User: The target is Molybdopterin from Erysipelotrichaceae bacterium, possibly a single domain of it.

Target sequence: MNKQVICIVCPKGCKVTVSKQDGVYTTTGNACIRGNVYGIQEATEPKRVLTTTVKINGASIPRCPVVSSAPILKDDLFKVISLLEAVELTAPVHINQVICANVLGSGIDMIAAKTMEKKHDL

Starting nanobody, numbered sequentially along the chain: EVQLVESGGGVVQPGGSLRLSCVASRIKIKKMLLAWYRQTPGNQRDWLATIVSDKPAFYADSVKGRFTVSRDNAKNTVYLQMNSLRPEDTALYYCRDEIRNYWGQGTLVTVSS

This is the structural model for those sequences.
């Protein structure tokens, strides 16, 4: 019904109240239209960049850091983490290499955040 | 290399059911992240569902409640059970290994009276 979010768009840090009336979202407490847009997005479809690791074989360390190519719906983060538990890479892996494409049909990829060399190349 | 072969497509009346199969070779399906997609002419392939190891599958909203993914590890096969089929479900259906980016050949489903 009513949600309060703190707008982070500018240094004011407005406490924005987001409410829904007759199918229409409105805000109060925002000093500008940017607080209105931010507040509605956070109250309805919050998104976050996902960073985590996946298993990798043949590298000097057994985990490869990965990042989402764009912010993922907050409600989908746990689901994507669950998908990534099944992933097992083999070195080498190159930075920005697509690890898992189009996660949950989102159009968002999980990509390698770091190049991972074969450990035999020490 | 992974090979994926879909089967079970055909012609069915609206409201009917079909079960598609995806048989994998060379790698066990419990080590794969398998997904079902479909494609209509002139459109991109649409994601339908992903089966995750020993966890519940994830579904696109458009098929949730009508389609169910399951697997048989002994037969190295993933299934897509499609119920309450509609004419708009007419498409070429694919399974895909999401990690290795391998696609099957597709199996055609036609929903028409």
């Amino acid at each position: 019904m009513n949600k309060q979010v703190i707008c982070i768009v500018c240094p004011k840090g407005c406490k924005v109240t987001v409410s829904k009336q007759d199918g229409v979202y409105t805000t109060t407490g925002n000093a500008c239209i940017r607080g209105n847009v931010y507040g509605i997005q956070e109250a309805t479809e919050p998104k976050r960049v996902l960073t985590t690791t996946v298993k990798i074989n043949g590298a000097s360390i057994p985990r490869c850091p990965v990042v989402s190519s764009a912010p993922i719906l907050k409600d989908d983060l746990f689901k994507v983490i669950s998908l990534l538990e099944a992933v097992e890479l083999t070195a080498p892996v190159h930075i920005n290499q697509v690890i898992c494409a189009n996660v949950l049909g989102s159009g968002i990829d999980m990509i390698a955040a770091k190049t991972m060399e074969k450990k035999h190349d020490l | 290399e992974v090979q994926l072969v879909e089967s079970g497509g055909g012609v069915v009346q609206p409201g009917g059911s079909l079960r598609l199969s995806c048989v994998a070779s060379r790698i066990k399906i419990k080590k794969m992240l398998l997904a079902w997609y479909r494609q209509t002419p002139g459109n991109q392939r649409d994601w339908l569902a992903t089966i995750v190891s020993d966890k519940p599958a994830f579904y696109a909203d458009s098929v949730k409640g009508r389609f169910t993914v399951s697997r048989d590890n002994a037969k190295n096969t993933v299934y897509l059970q499609m119920n309450s089929l509609r004419p708009e479900d007419t498409a070429l259906y694919y399974c895909r290994d999401e990690i290795r980016n391998y696609w099957g050949q597709g199996t055609l489903v036609t929903v028409s009276s």

Reply: All structures and binding effects discussed here are computed predictions, and none is an experimental measurement.

User: The first step is V52→W, in the nanobody's CDR2. What happens?

Reply: It is predicted to be severely damaging. V52 rests against the target's L83, which lies in a helix, whereas the tryptophan variant has no reliable pose. The large indole probably cannot fit where valine does. The starting design remains the template.

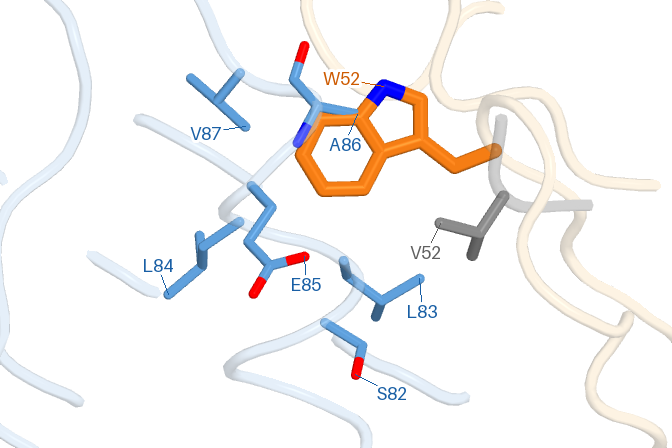
V52→W is overlaid on the earlier pose near target S82 to V87, with the old side chain gray, the new one orange and target residues blue. Here and below, any dashes link polar atoms that lie close in one sampled model; the text counts only contacts that most of the models share.

User: What about P56→N, further along CDR2?

Reply: This is predicted to be tolerated, with essentially no change. P56 has no consistent target contact, and asparagine only grazes the target's S82. The binder's K55 also loses its salt bridge to target E85, apparently at little net cost. The mutation is not adopted at this step.

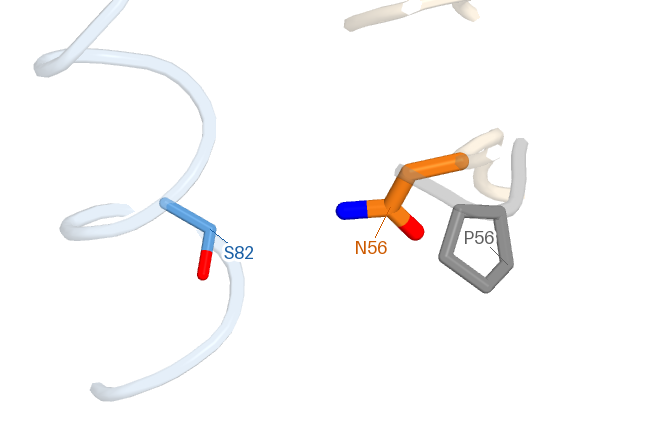
P56→N is shown beside target S82.

User: And F58→S in the same loop?

Reply: Serine is predicted to be very damaging. The F58 ring lies against the target's K79, L83 and L104, spanning the helix and a loop. A small polar side chain presumably cannot replace that greasy surface, and no dependable pose emerges.

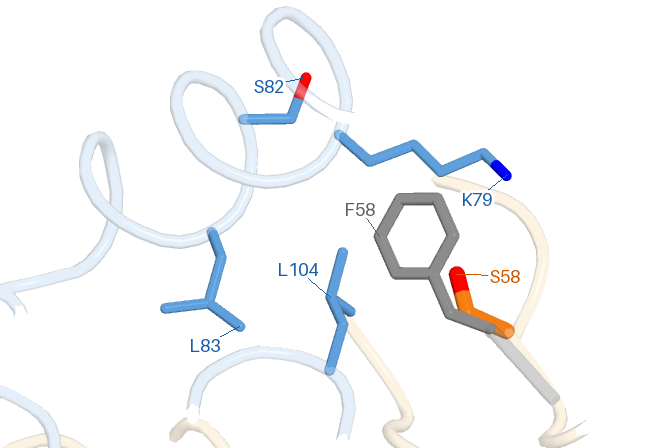
F58→S is shown with target K79, S82, L83 and L104.

User: How does F58→I compare with the template?

Reply: It too is predicted to be highly damaging, with no convincing binding mode. Isoleucine is hydrophobic, but shorter and branched near the backbone. Reaching target K79, L83 and L104 together may depend on phenylalanine's flat shape.

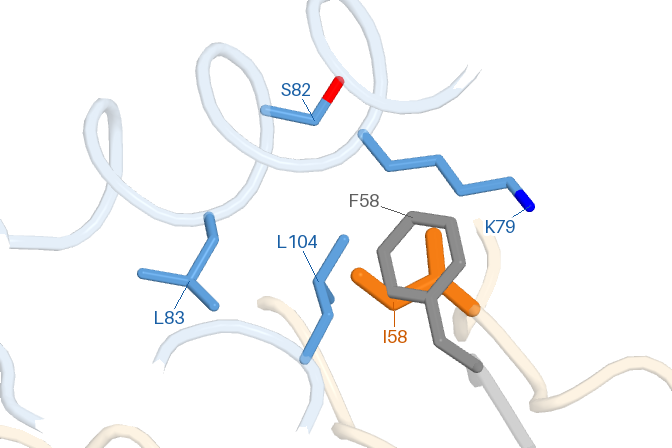
F58→I appears among target K79, S82, L83 and L104.

User: What does I99→K do in the binder's CDR3?

Reply: The mutation is predicted to be strongly damaging. The binder's I99 makes a nonpolar contact with target V87, and with lysine the complex cannot be placed reliably. Bringing a charge against valine is a likely cause.

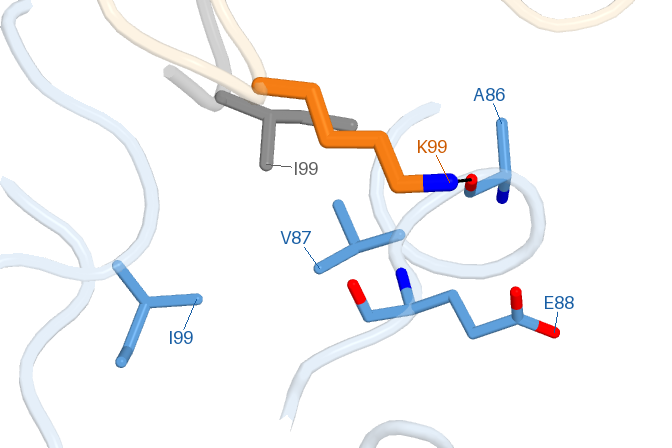
Binder I99→K is shown with the target's A86, V87, E88 and I99.

User: Back at position 58, what about F58→W?

Reply: Tryptophan is predicted to be severely damaging. The ring contacts with target K79, L83 and L104 give way to an uncertain pose. Since smaller and larger replacements all fail, the site seems closely matched to phenylalanine.

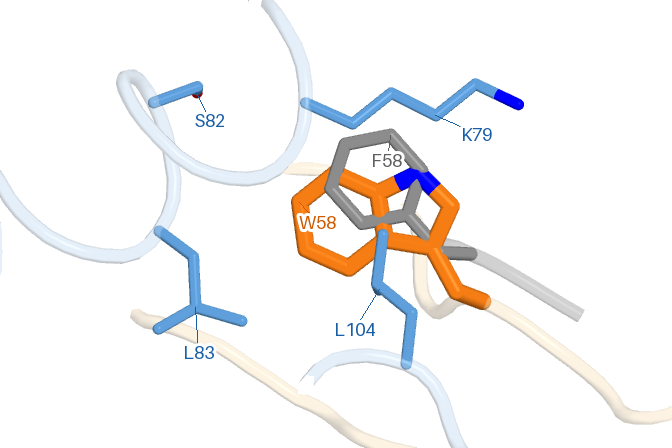
F58→W is drawn with target K79, S82, L83 and L104.

User: Next is L33→W/K55→G, in CDR1 and CDR2.

Reply: Together they are predicted to be very damaging. In the template, L33 touches target L83 and K55 pairs with target E85, but the variant has no trustworthy pose. Tryptophan may crowd the helix while glycine removes a charge and loosens the loop. Their effects cannot be separated.

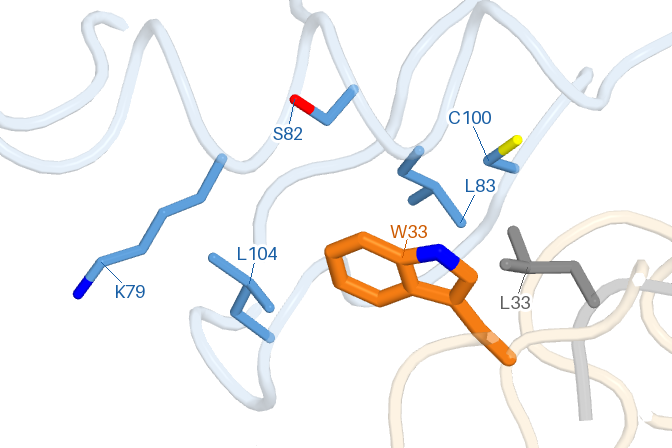
L33→W is shown with target K79, S82, L83, C100 and L104.

User: What comes of P56→N/I99→V?

Reply: This pair is predicted to be advantageous and becomes the template. The binder's V99 keeps isoleucine's contact with target V87. As before, N56 brushes target S82 and the K55 salt bridge disappears. Because P56→N alone makes little difference, valine probably supplies the gain, at least alongside N56. The contacts do not show why.

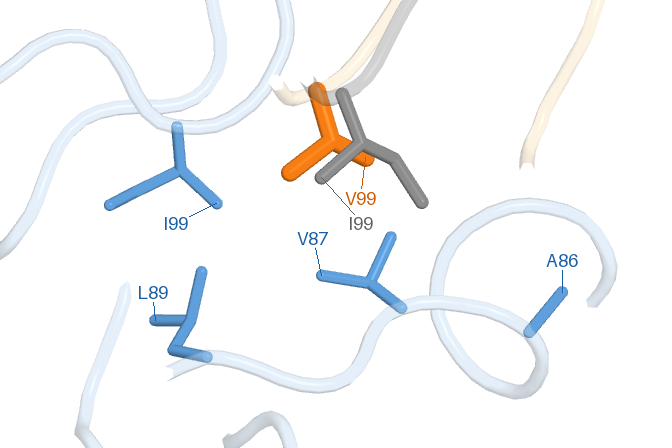
Binder I99→V is shown near the target's A86, V87, L89 and I99.

User: On that template, how does L33→V/F58→D fare?

Reply: It is predicted to be highly damaging. L33 sits against target L83, and F58 now against target K79, S82 and L104, but the variant yields no credible pose. Aspartate puts a charge beside a leucine, and the earlier results at 58 make it the likelier culprit, though valine is not tested separately.

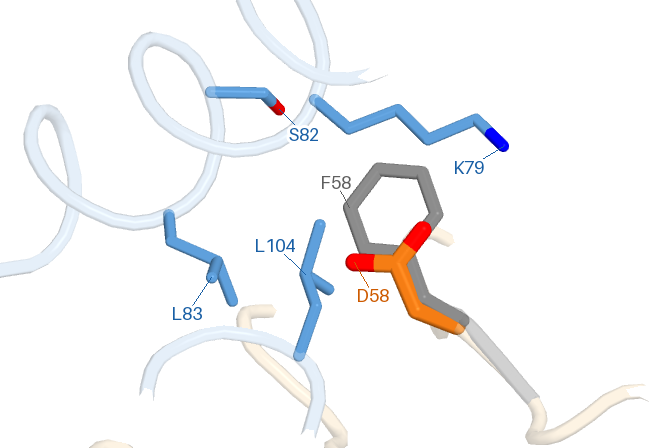
F58→D is overlaid on the earlier pose with target K79, S82, L83 and L104.

User: What about V52→T?

Reply: Threonine is predicted to be damaging, though less so than tryptophan is. Like valine, it touches target L83, but the binder's F58 loses contact with target S82. Threonine swaps a methyl for a hydroxyl at similar size, so this spot appears to prefer a side chain that is both compact and nonpolar.

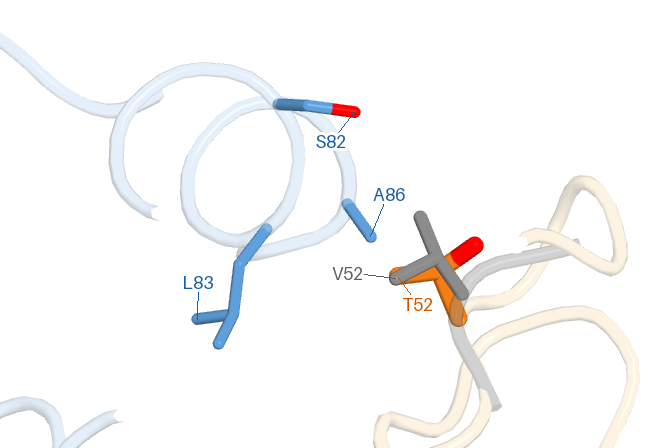
V52→T is shown with target S82, L83 and A86.

User: And L33→F/R96→G, in CDR1 and CDR3?

Reply: The combination is predicted to be severely damaging, leaving the pose unresolved. In the template, L33 meets target L83 and R96 donates a hydrogen bond to the backbone of target A101. Glycine has no side chain to make that bond, and phenylalanine adds bulk by the helix. Either could be responsible.

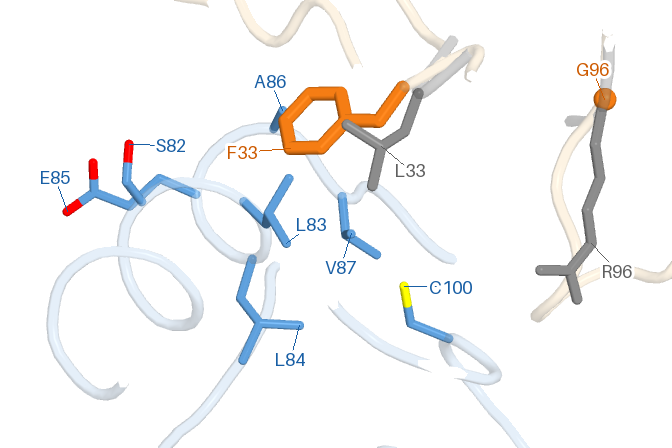
L33→F/R96→G is overlaid on the earlier pose near target S82 to V87 and C100.

User: What is the effect of A57→L in CDR2?

Reply: It is predicted to be damaging. Neither side chain touches the target consistently, so the effect is probably indirect. The binder's N56 gains a hydrogen bond to target S82, but F58 loses its contact with that serine, and framework Y37 loses a hydrogen bond to target N102.

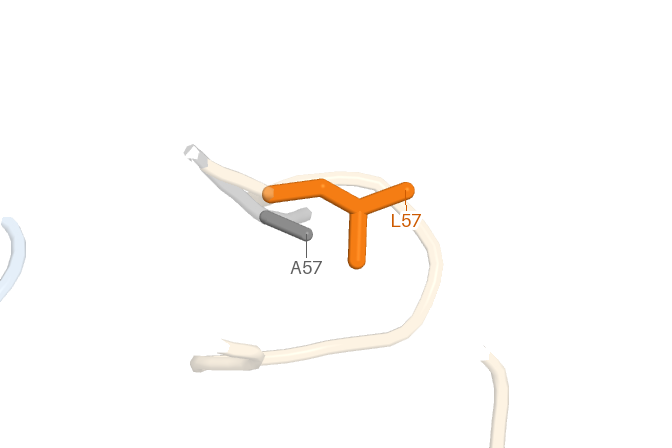
A57→L is shown with no target residue close enough to draw.

User: How about E98→I in CDR3?

Reply: Isoleucine is predicted to be damaging here. The binder's E98 lightly touches the target's I99, C100 and A101, while I98 settles against target L83 instead. The hydrogen bond from binder Y37 to target N102 is also lost. The new hydrophobic contact apparently does not repay what is given up along the target's loop.

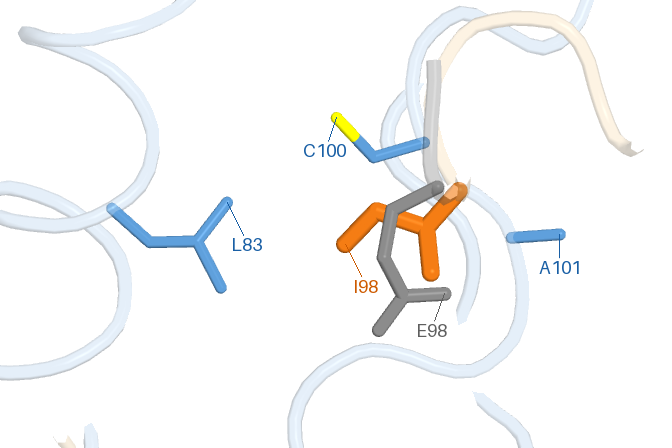
E98→I is shown with target L83, C100 and A101.

User: What happens with N56→S/R96→G?

Reply: These are predicted to be very damaging together, and no reliable pose remains. N56 only skims target S82, whereas R96 bonds to the backbone of target A101. That makes the missing arginine the stronger suspect, without proving it.

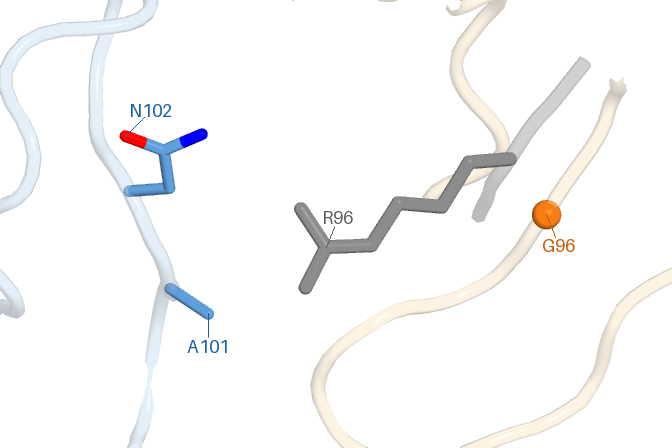
R96→G is shown beside target A101 and N102.

User: Next comes T50→R/R96→F, in CDR2 and CDR3.

Reply: This pair is predicted to be strongly damaging. T50 has marginal contact with target L83 and R96 holds the backbone of target A101, but the variant cannot be positioned with confidence. A long charged residue may fit poorly by that leucine, and phenylalanine cannot supply arginine's hydrogen bond.

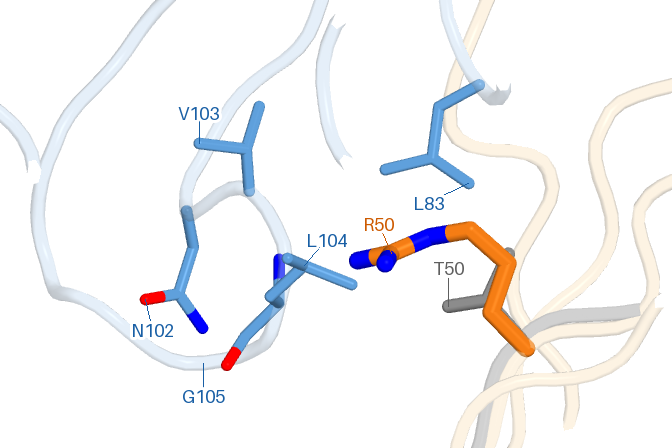
T50→R is overlaid on the earlier pose with target L83 and N102 to G105.

User: What does L33→A do by itself?

Reply: Alanine is predicted to be advantageous, and this design becomes the template. A33 still touches target L83, but the pose shifts. The binder's Y37 gives up its hydrogen bond to target N102, now lying against target L104 and G105 and bonding to the G105 backbone. Binder W47 loses target G105, and F58 loses target L104. The smaller side chain plausibly lets the nanobody settle into a better fit.

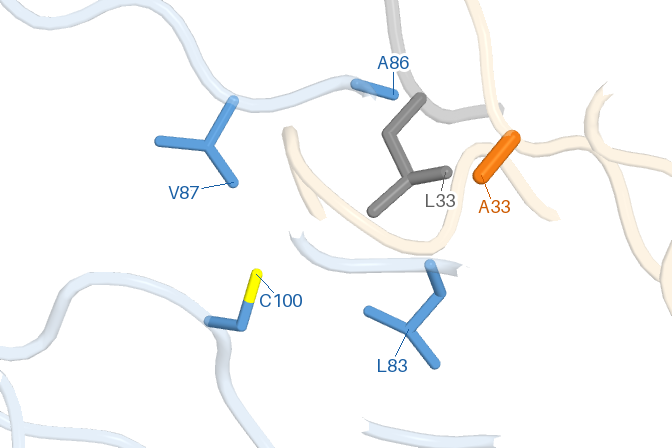
L33→A is shown with target L83, A86, V87 and C100.

User: From there, what about A33→I/R96→Y?

Reply: The pair is predicted to be damaging. I33 reaches target A86 and V87 as well as L83, but Y96 only grazes target A101, where arginine bonds to the backbone of both A101 and N102. The pose shifts, and the binder's Y37, W47 and F58 regain the contacts they gave up in the previous step, while Y37 leaves target L104 and G105. Renewed bulk at 33 and the lost arginine bonds may both contribute.

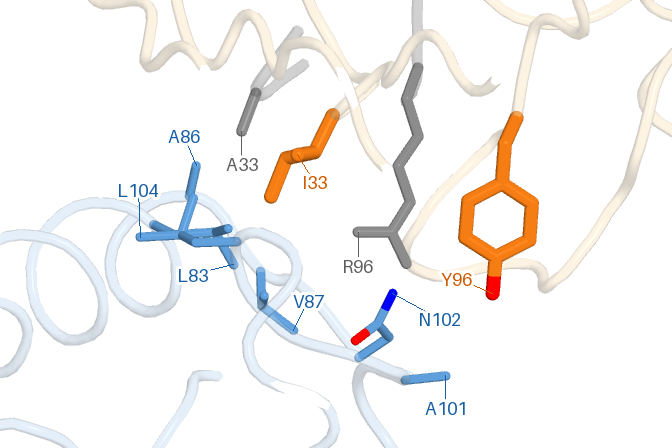
A33→I/R96→Y is shown with target L83, A86, V87, A101, N102 and L104.

User: And S53→K in CDR2?

Reply: Lysine is predicted to be advantageous and joins the template. S53 has no lasting target contact, while K53 lies against target A86 and forms a hydrogen bond to the backbone of target E85. The binder's V52 also gains contact with target S82. Lysine's length probably helps, offering a nonpolar stretch to the alanine and an amino group to a carbonyl near the helix end.

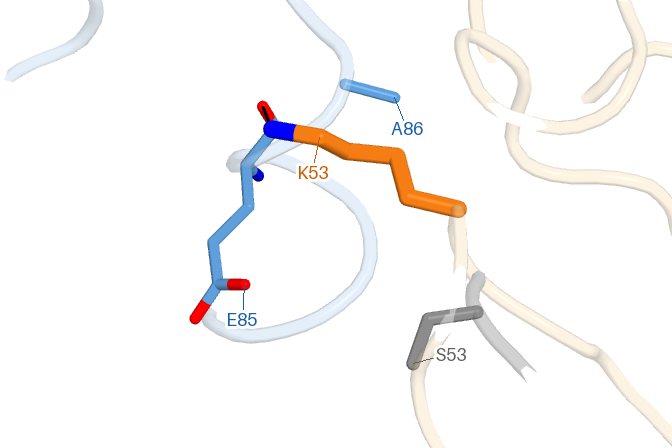
S53→K is shown with target E85 and A86.

User: What about R96→W/N101→Y, both in the binder's CDR3?

Reply: They are predicted to be severely damaging, with no dependable pose. R96 bonds to the backbone of target A101 and N102, and the binder's N101 lightly touches target A101. Two bulky rings may disrupt this polar contact, but neither mutation is isolated.

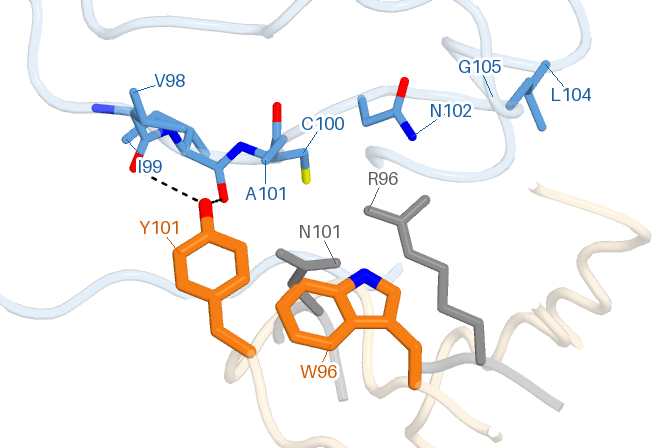
Binder R96→W/N101→Y is shown with the target's V98 to N102, L104 and G105.

User: Which design is best overall?

Reply: The one carrying L33→A/S53→K/P56→N/I99→V. It is predicted to be strongly advantageous relative to the start, with a confidently modelled interface that again includes the salt bridge from binder K55 to target E85.

Final sequence: EVQLVESGGGVVQPGGSLRLSCVASRIKIKKMALAWYRQTPGNQRDWLATIVKDKNAFYADSVKGRFTVSRDNAKNTVYLQMNSLRPEDTALYYCRDEVRNYWGQGTLVTVSS

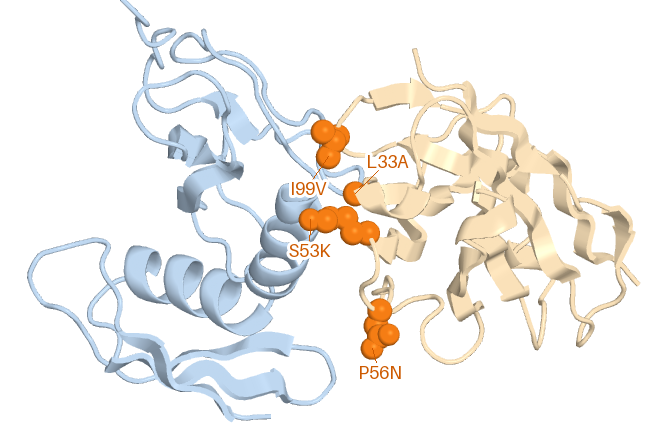
The final complex shows the target in pale blue and the binder in pale orange, with side chains that differ from the start as orange spheres.

User: So what does this target want from a binder?

Reply: The predictions favor compact nonpolar side chains against the target's stretch from S82 to V87: binder A33 on L83, V52 on S82 and L83, and V99 on A86 and V87. They favor phenylalanine at binder position 58, against target K79 and S82, over every replacement tried. Framework W47 covers target K79 and L104, and Y37 covers target L104 and G105, though neither is varied.

Polar contacts in the favored design go largely to the target's backbone, from binder K53 to E85, Y37 to G105, and R96 to A101 and N102. Every variant lacking R96 fares worse, but each has a second mutation, so the case for arginine is suggestive. The K55 salt bridge appears less important.

The predictions argue against bulk or polarity at binder position 52, lysine at 99, leucine at 57, isoleucine at 98 and, less certainly, large rings at 33. Close fit seems to matter more than added hydrophobic surface.